A nanobody against a Spirochaetales DUF2442 protein

The starting design was a nanobody (VHH) modelled against a DUF2442 domain-containing protein from Spirochaetales, which it met with both its CDR loops and its framework.

Target sequence, possibly one domain of the protein: MYIKDGICYAGELVPEIEVSSIKILDDGMLLVEFSTGETRLFDVTSLLGKGSAFAPLAKEENRLTAKVTHGFVSWLDGEIDIAPETLYAESFKYSKEDYA

Starting binder: EVQLLESGGGLVQPGGSLRLSCAASGFTVSDYFMSWVRQAPGKGPEWVSGISADDGRAYYARSVKGRFTISRDNSKNTLYLQMNSLRAEDTAVYYCARMEKGGLDYDDEGSFDYRGQGTLVTVSS

Co-folded model of the target and the binder:
Amino acid sequence: MYIKDGICYAGELVPEIEVSSIKILDDGMLLVEFSTGETRLFDVTSLLGKGSAFAPLAKEENRLTAKVTHGFVSWLDGEIDIAPETLYAESFKYSKEDYA
Amino acid sequence: EVQLLESGGGLVQPGGSLRLSCAASGFTVSDYFMSWVRQAPGKGPEWVSGISADDGRAYYARSVKGRFTISRDNSKNTLYLQMNSLRAEDTAVYYCARMEKGGLDYDDEGSFDYRGQGTLVTVSS
């Protein structure tokens, strides 16, 4: 079941978005490639406001542990992770097609 | 109205330097995360460099770090990219972009495009 434009549709709510790859930039900023083919820019420190579970990411050394595991981004060998849909919503977008 | 105008591109030899400019209007550049994105012929867009809102922290793709410097001049509302030690693989159209966060908005096909027309950089001997 999923909701679009305030209308409830029959069907299984399946994540369509996975992370394909990441590049770790200075200060732990991530350049994230999604299964959609999009590349987006994500500020890991934005997670610090989302709850105490992300508090260890205040340290750059911990942000540098970012890796992709089964379509998710995780830190600290899987101790901290984030759903791909949440990562997508919180990242900066730019359209590849508009640049062409 | 938001507008971005890139300039400063041209033909340069390997090892050369260029400074790109992006004149912004309709918004204050220091209020947004601003980026340079490039697109080489036959390839998809590649994010090059960014500068954060307010404190102006600079970020670089690994391919350009140490050679390129992003900066801004808030008095002129202008973003810059100083490119040194240019290589043939730096040949591309360079765009300046105001970065936007987006949610899962399936209706937003015409997602607002906050970038300029681009400026061509050609690195050739």

Every structure and every verdict on binding came from prediction, not measurement. Numbering is sequential along each chain rather than by an antibody scheme, and all mutations were in the binder.

In CDR3, binder Glu100 paired backbone to backbone with target Lys93, while binder Met99 and Lys101, joined by Phe33 of CDR1, gathered around target Phe92. In the framework, Trp47 lay against target Leu25, Leu41 and Tyr94, and binder Lys65 formed a salt bridge with target Asp26. Binder Tyr95 and Arg115 touched target Tyr99, and binder Asp113 sat near the like-charged target Asp98. This design was the first reference, meaning the best so far, from which each new design was made and against which it was judged.

1. Arg57Ser and Glu100Arg together made predicted affinity fall sharply. Arg57 in CDR2 had only grazed target Asp27, and Glu100 had held target Lys93 through the backbone. Arginine can make the same backbone bond, and the model found no reliable placement for this binder, so the cause stayed unclear.

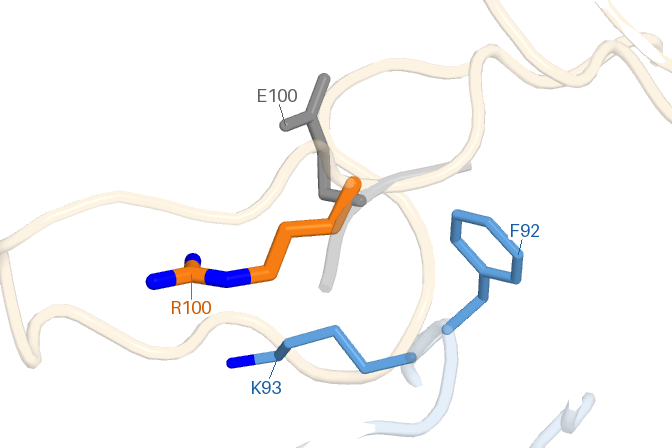
Glu100Arg beside target Phe92 and Lys93, with the old side chain gray, the new one orange and target residues blue. Here and below, any dashes link polar atoms that lie close in one sampled model; the text follows the consensus of the predictions, so the two can differ.

2. Lys101Pro, Asp108Tyr and Asp113Asn, all in CDR3, were computed to be strongly unfavorable. No convincing complex emerged. Lys101 had rested on target Glu90 and Phe92, and proline, which is short and restricts the backbone, may have disrupted that stretch, though it was not tested alone.

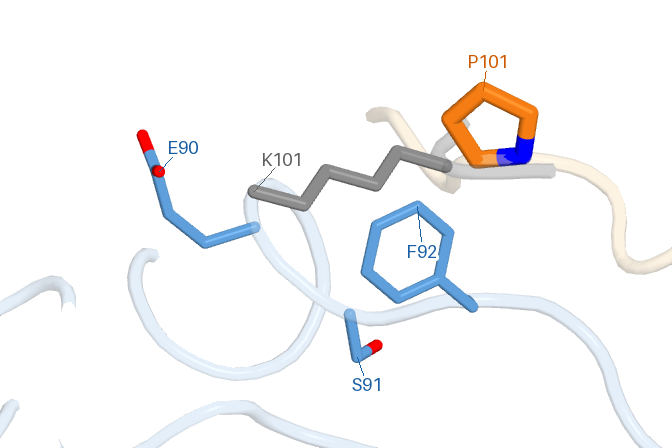
Lys101Pro with target Glu90, Ser91 and Phe92.

3. With Asp105Tyr and Asp113Asn, predicted affinity rose, and this design became the reference. Tyr105 reached target Val14, where aspartate had lacked a steady partner. Asn113 removed a negative charge near target Asp98, lay against target Lys93 and hydrogen-bonded to its backbone. Binder Ser111 also gained a backbone hydrogen bond with that lysine. Either mutation could have contributed.

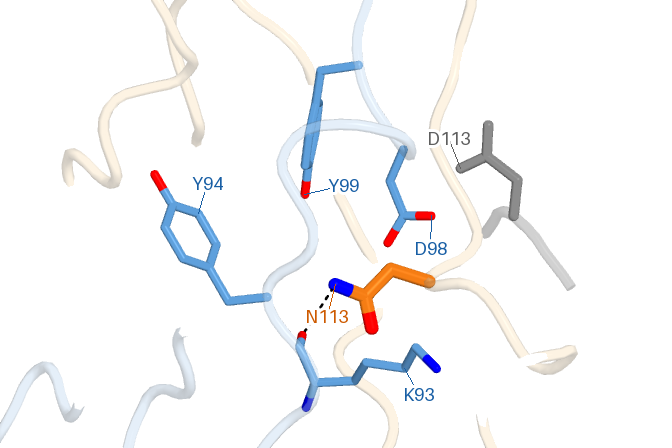
Asp113Asn among target Lys93, Tyr94, Asp98 and Tyr99.

4. Ser35Tyr and Gly102Ser were expected to hurt badly. Ser35 in CDR1 had made no lasting contact, while Gly102 had formed a backbone hydrogen bond to target Arg40. Larger side chains may have crowded the binder or bent its loop, but the new complex was too uncertain to tell.

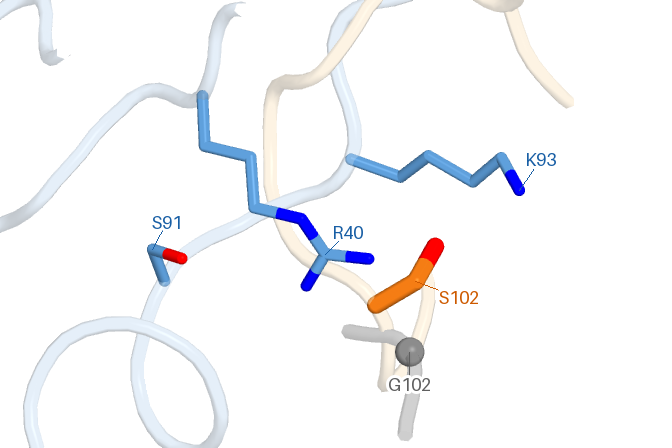
Gly102Ser near target Arg40, Ser91 and Lys93.

5. Met99Asp and Leu104Met brought a steep fall in predicted affinity. The old side chains had touched target Phe92 and Tyr88, respectively, and the variant could not be placed reliably. Putting a carboxylate against an aromatic surface seemed the likelier problem, since methionine kept position 104 hydrophobic.

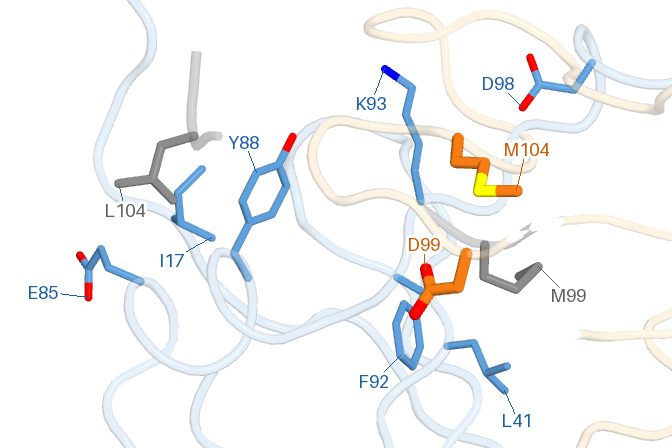
Leu104Met and Met99Asp, with target residues including Leu41, Tyr88 and Phe92.

6. The combination of Met99Ile, Leu104Ile and Asn113Ala was computed to be highly unfavorable. It gave no trustworthy binding geometry. Isoleucine branches close to the backbone and may have fitted poorly against target Phe92 or Tyr88, while alanine lacked the amide for bonding to target Lys93.

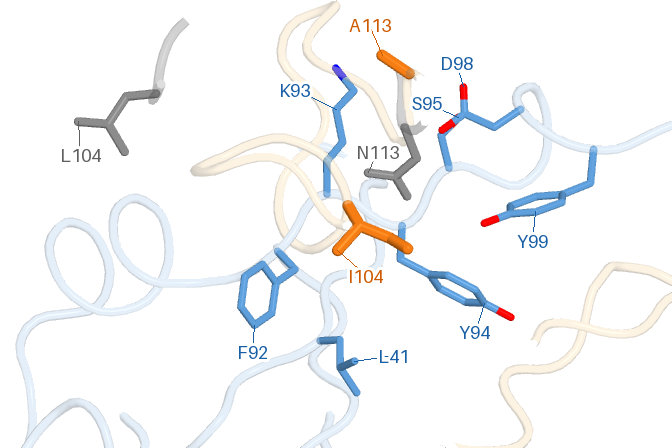
Leu104Ile and Asn113Ala, with target residues including Phe92, Lys93 and Asp98.

7. Tyr105Asp and Phe112Val left predicted affinity about level, and the reference stayed. Position 105 gave up target Val14 for a glancing touch on target Met1, and position 112 remained marginal. Reversing the tyrosine at little cost suggested that Asn113 had mattered more in design 3, although Val112 could have masked a loss.

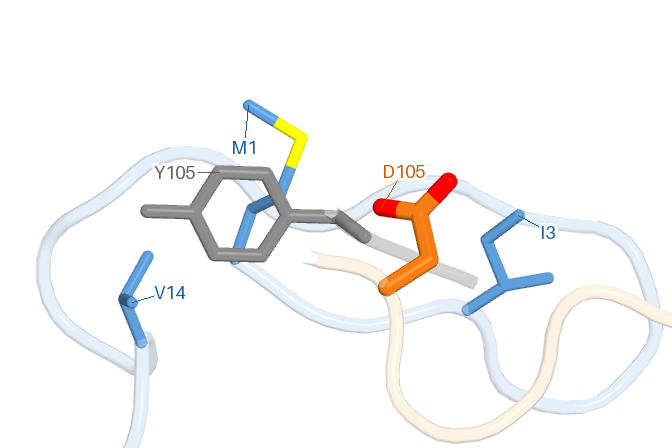
Tyr105Asp beside target Met1, Ile3 and Val14.

8. Predicted affinity dropped steeply with Met99Tyr, Leu104Val and Asn113Arg. The mutations altered the contacts with target Phe92, Tyr88 and Lys93 at once, and the model settled on no clear arrangement. A rigid ring replacing flexible methionine, or a positive charge beside the target lysine, may have been hard to accommodate.

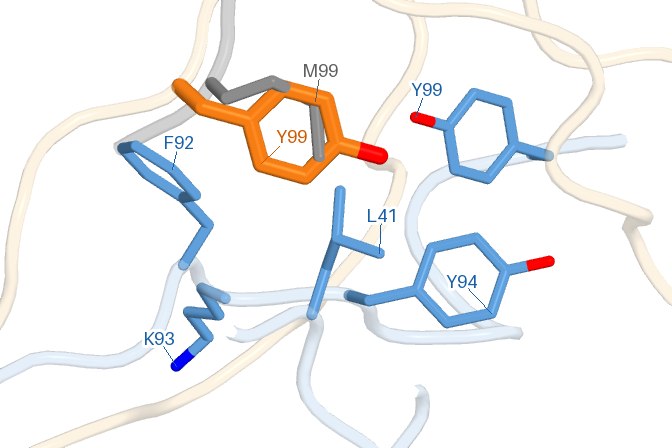
Met99Tyr with target Leu41, Phe92, Lys93, Tyr94 and Tyr99.

9. Ala53Gly, Asp108Tyr and Phe112Gly were expected to help, and all were carried forward. Their own contacts did not explain the gain: position 53 in CDR2 had no steady partner, and the other two only skimmed the target before and after. Elsewhere, binder Phe33 gained target Asp43, binder Pro45 gained target Tyr94, and binder Tyr59 traded target Asp27 for Gly28, suggesting a small resettling. With Asp108Tyr and Asp113Asn both accepted, proline looked still likelier to explain design 2.

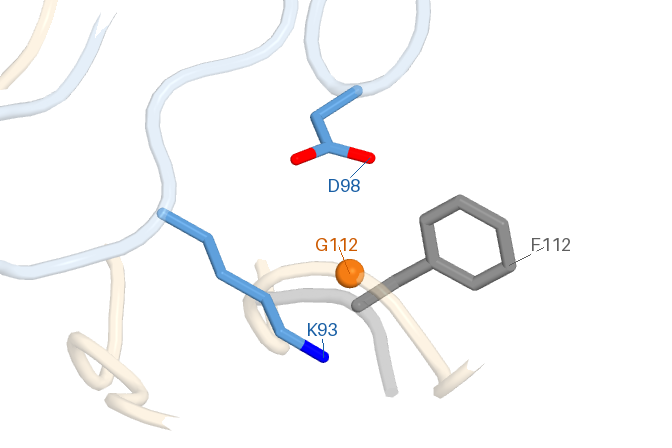
Phe112Gly near target Lys93 and Asp98.

10. Arg57Thr, Glu100Leu and Asp107Val were computed to be very unfavorable. Arg57 had leaned on target Thr45, despite the nearby positive charge of target Arg63, and Asp107 had scarcely reached target Ile3. As in design 1, positions 57 and 100 changed together and no dependable complex resulted, so their effects could not be separated.

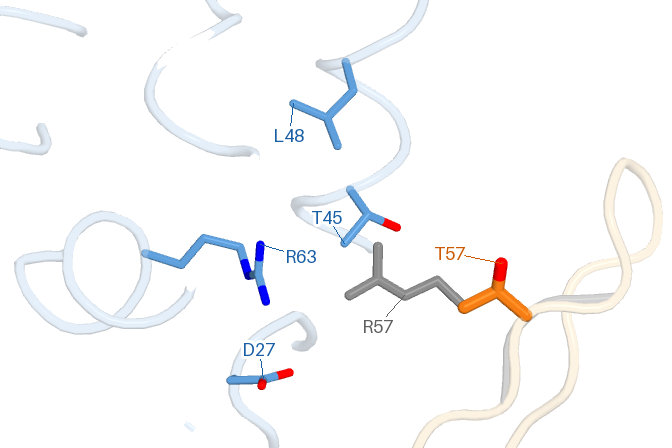
Arg57Thr among target Asp27, Thr45, Leu48 and Arg63.

11. Asp55Ser and Ala97Ser raised predicted affinity, giving a new reference. At the base of CDR3, Ser97 kept alanine's packing against target Tyr99 and added a hydrogen bond to it. Position 55 in CDR2 had no steady contact in either form, and binder Tyr105 lost target Val14. A small hydroxyl beside the target tyrosine was the more plausible source of the gain, though it was not isolated.

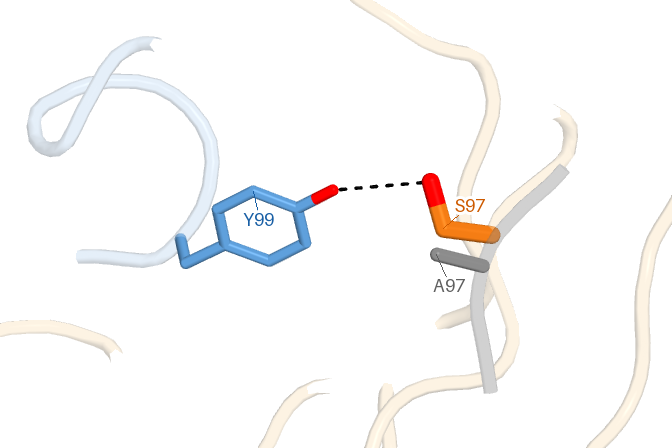
Ala97Ser beside target Tyr99.

12. Met99Leu with Gly103Lys was expected to hurt. Leucine still met target Phe92, and lysine, like glycine, only brushed target Tyr88. Binder Trp47 lost target Asp26 while binder Tyr105 regained target Val14, so the contacts offered no clear explanation.

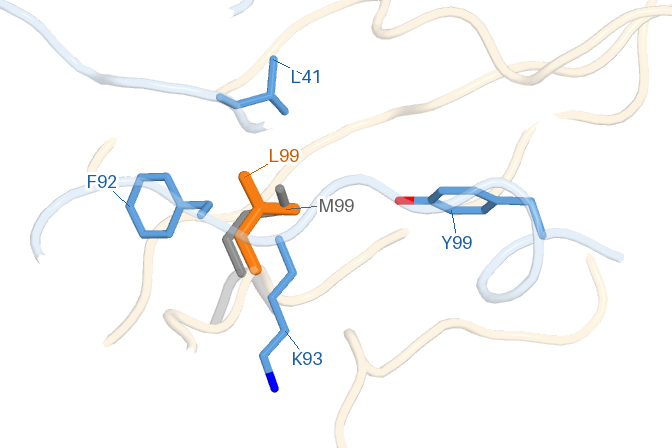
Met99Leu with target Leu41, Phe92, Lys93 and Tyr99.

13. Gly103Ser and Asn113Ala lowered predicted affinity. Position 103 stayed at the fringe of target Tyr88, but Ala113 lost both the hydrogen bond and the packing with target Lys93. The missing amide was the likelier cause, although a cost from the serine could not be excluded.

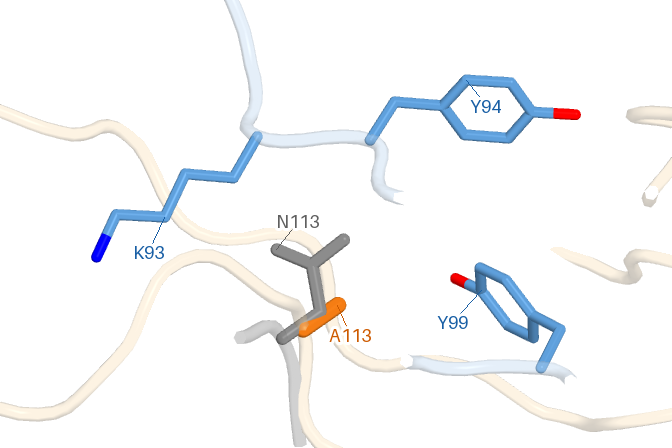
Asn113Ala near target Lys93, Tyr94 and Tyr99.

14. A large fall in predicted affinity followed Phe33Leu and Leu104Asn. Leu33 kept target Met29 and Phe92 but lost target Asp43, while Asn104 left target Val14 and hardly reached target Tyr88. The backbone bond from binder Arg62 to target Leu25 also disappeared. Reduced nonpolar surface at either mutated site may have loosened the wider fit.

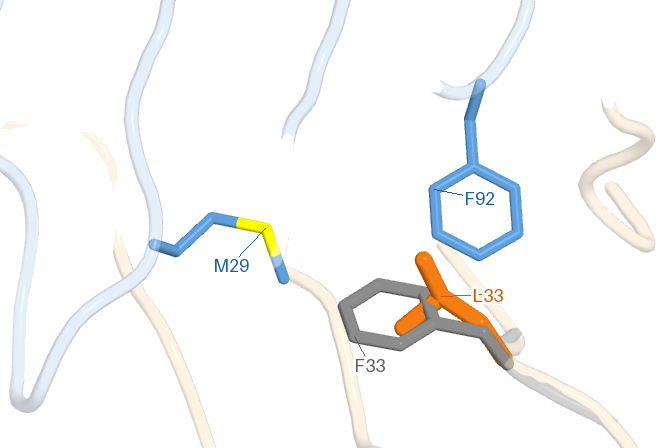
Phe33Leu against target Met29 and Phe92.

15. Leu104Trp, Tyr106Ser and Ser111Asp were computed to be roughly neutral and were not kept. Trp104 held target Tyr88 and exchanged target Val14 for Ile17. Ser106 lost the tyrosine's contact with target Lys93, whereas Asp111 retained the backbone bond to it. Position 104 apparently had room for a large ring, although gains and losses may have cancelled.

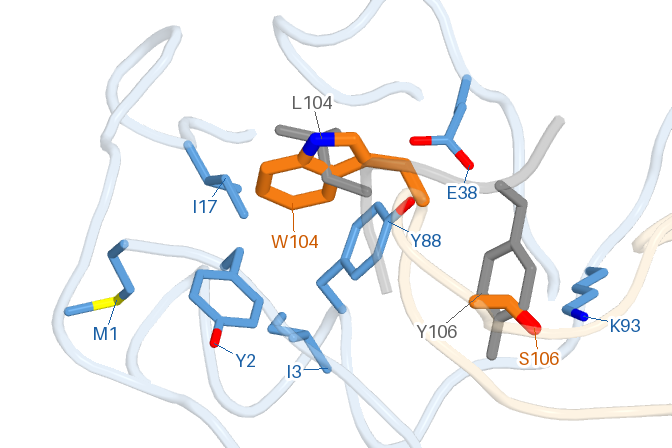
Leu104Trp and Tyr106Ser, with target residues including Ile17, Tyr88 and Lys93.

16. Glu100Trp, Leu104Lys and Tyr106Arg were expected to hurt severely. The variant had no well-defined position on the target. Positive charges replaced side chains that had lain on target Val14, Tyr88 and Lys93, plausibly a poor match for nonpolar or positive neighbors, and the bulky Trp100 may have added strain.

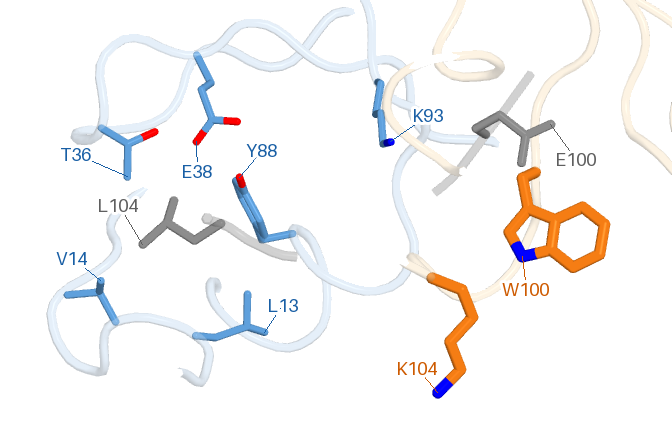
Glu100Trp and Leu104Lys, with target residues including Val14, Tyr88 and Lys93.

17. Predicted affinity was essentially unchanged by Gly103Ile and Leu104Tyr, so the reference stood. Ile103 settled against target Tyr88, while Tyr104 lost target Val14 and only grazed target Glu38 and Tyr88. The isoleucine may have taken over the packing that leucine had supplied.

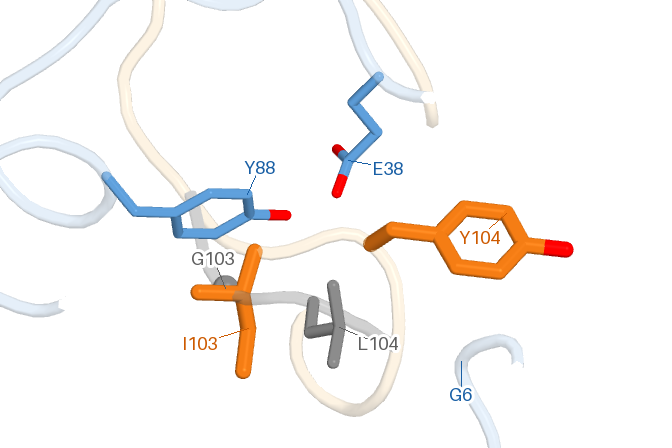
Leu104Tyr and Gly103Ile near target Gly6, Glu38 and Tyr88.

The best overall was design 11, with a confidently modelled interface and predicted affinity far above the start. It carried Ala53Gly, Asp55Ser, Ala97Ser, Asp105Tyr, Asp108Tyr, Phe112Gly and Asp113Asn.

Its sequence: EVQLLESGGGLVQPGGSLRLSCAASGFTVSDYFMSWVRQAPGKGPEWVSGISGDSGRAYYARSVKGRFTISRDNSKNTLYLQMNSLRAEDTAVYYCSRMEKGGLYYDYEGSGNYRGQGTLVTVSS

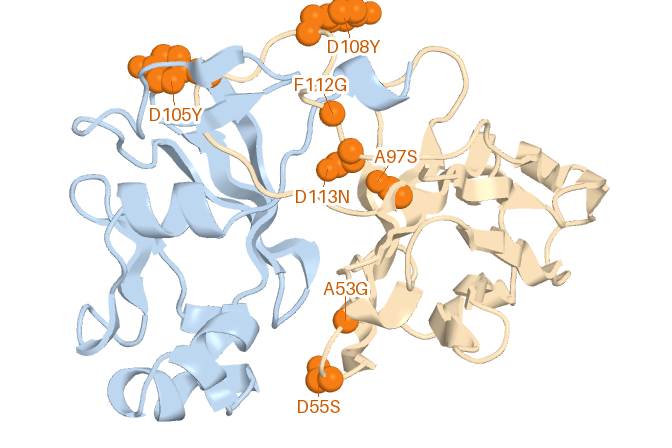
The whole final complex, with the target pale blue, the binder pale orange and side chains that differ from the start as orange spheres.

The predictions favored a binder that covered the target's hydrophobic residues and hydrogen-bonded along the segment around target Lys93. Binder Phe33, Met99 and Lys101 surrounded target Phe92, and every design replacing one of them fared worse, though always with other mutations present. The binder's aromatic Trp47 and Tyr59 covered the patch around target Met29, and its Lys65 paired with target Asp26, but these were never varied.

Among polar contacts, the predictions favored a neutral amide at binder 113 for target Lys93, a small hydroxyl at binder 97 for target Tyr99, and intact backbone bonds from binder Glu100 and Gly102. Target Tyr88 seemed to want a nonpolar partner, supplied by leucine or tryptophan at binder 104 or by isoleucine at 103. The changes to avoid, as far as combined mutations could show, were proline at binder 101, charge at 99, lysine or asparagine at 104, and loss of the amide at 113.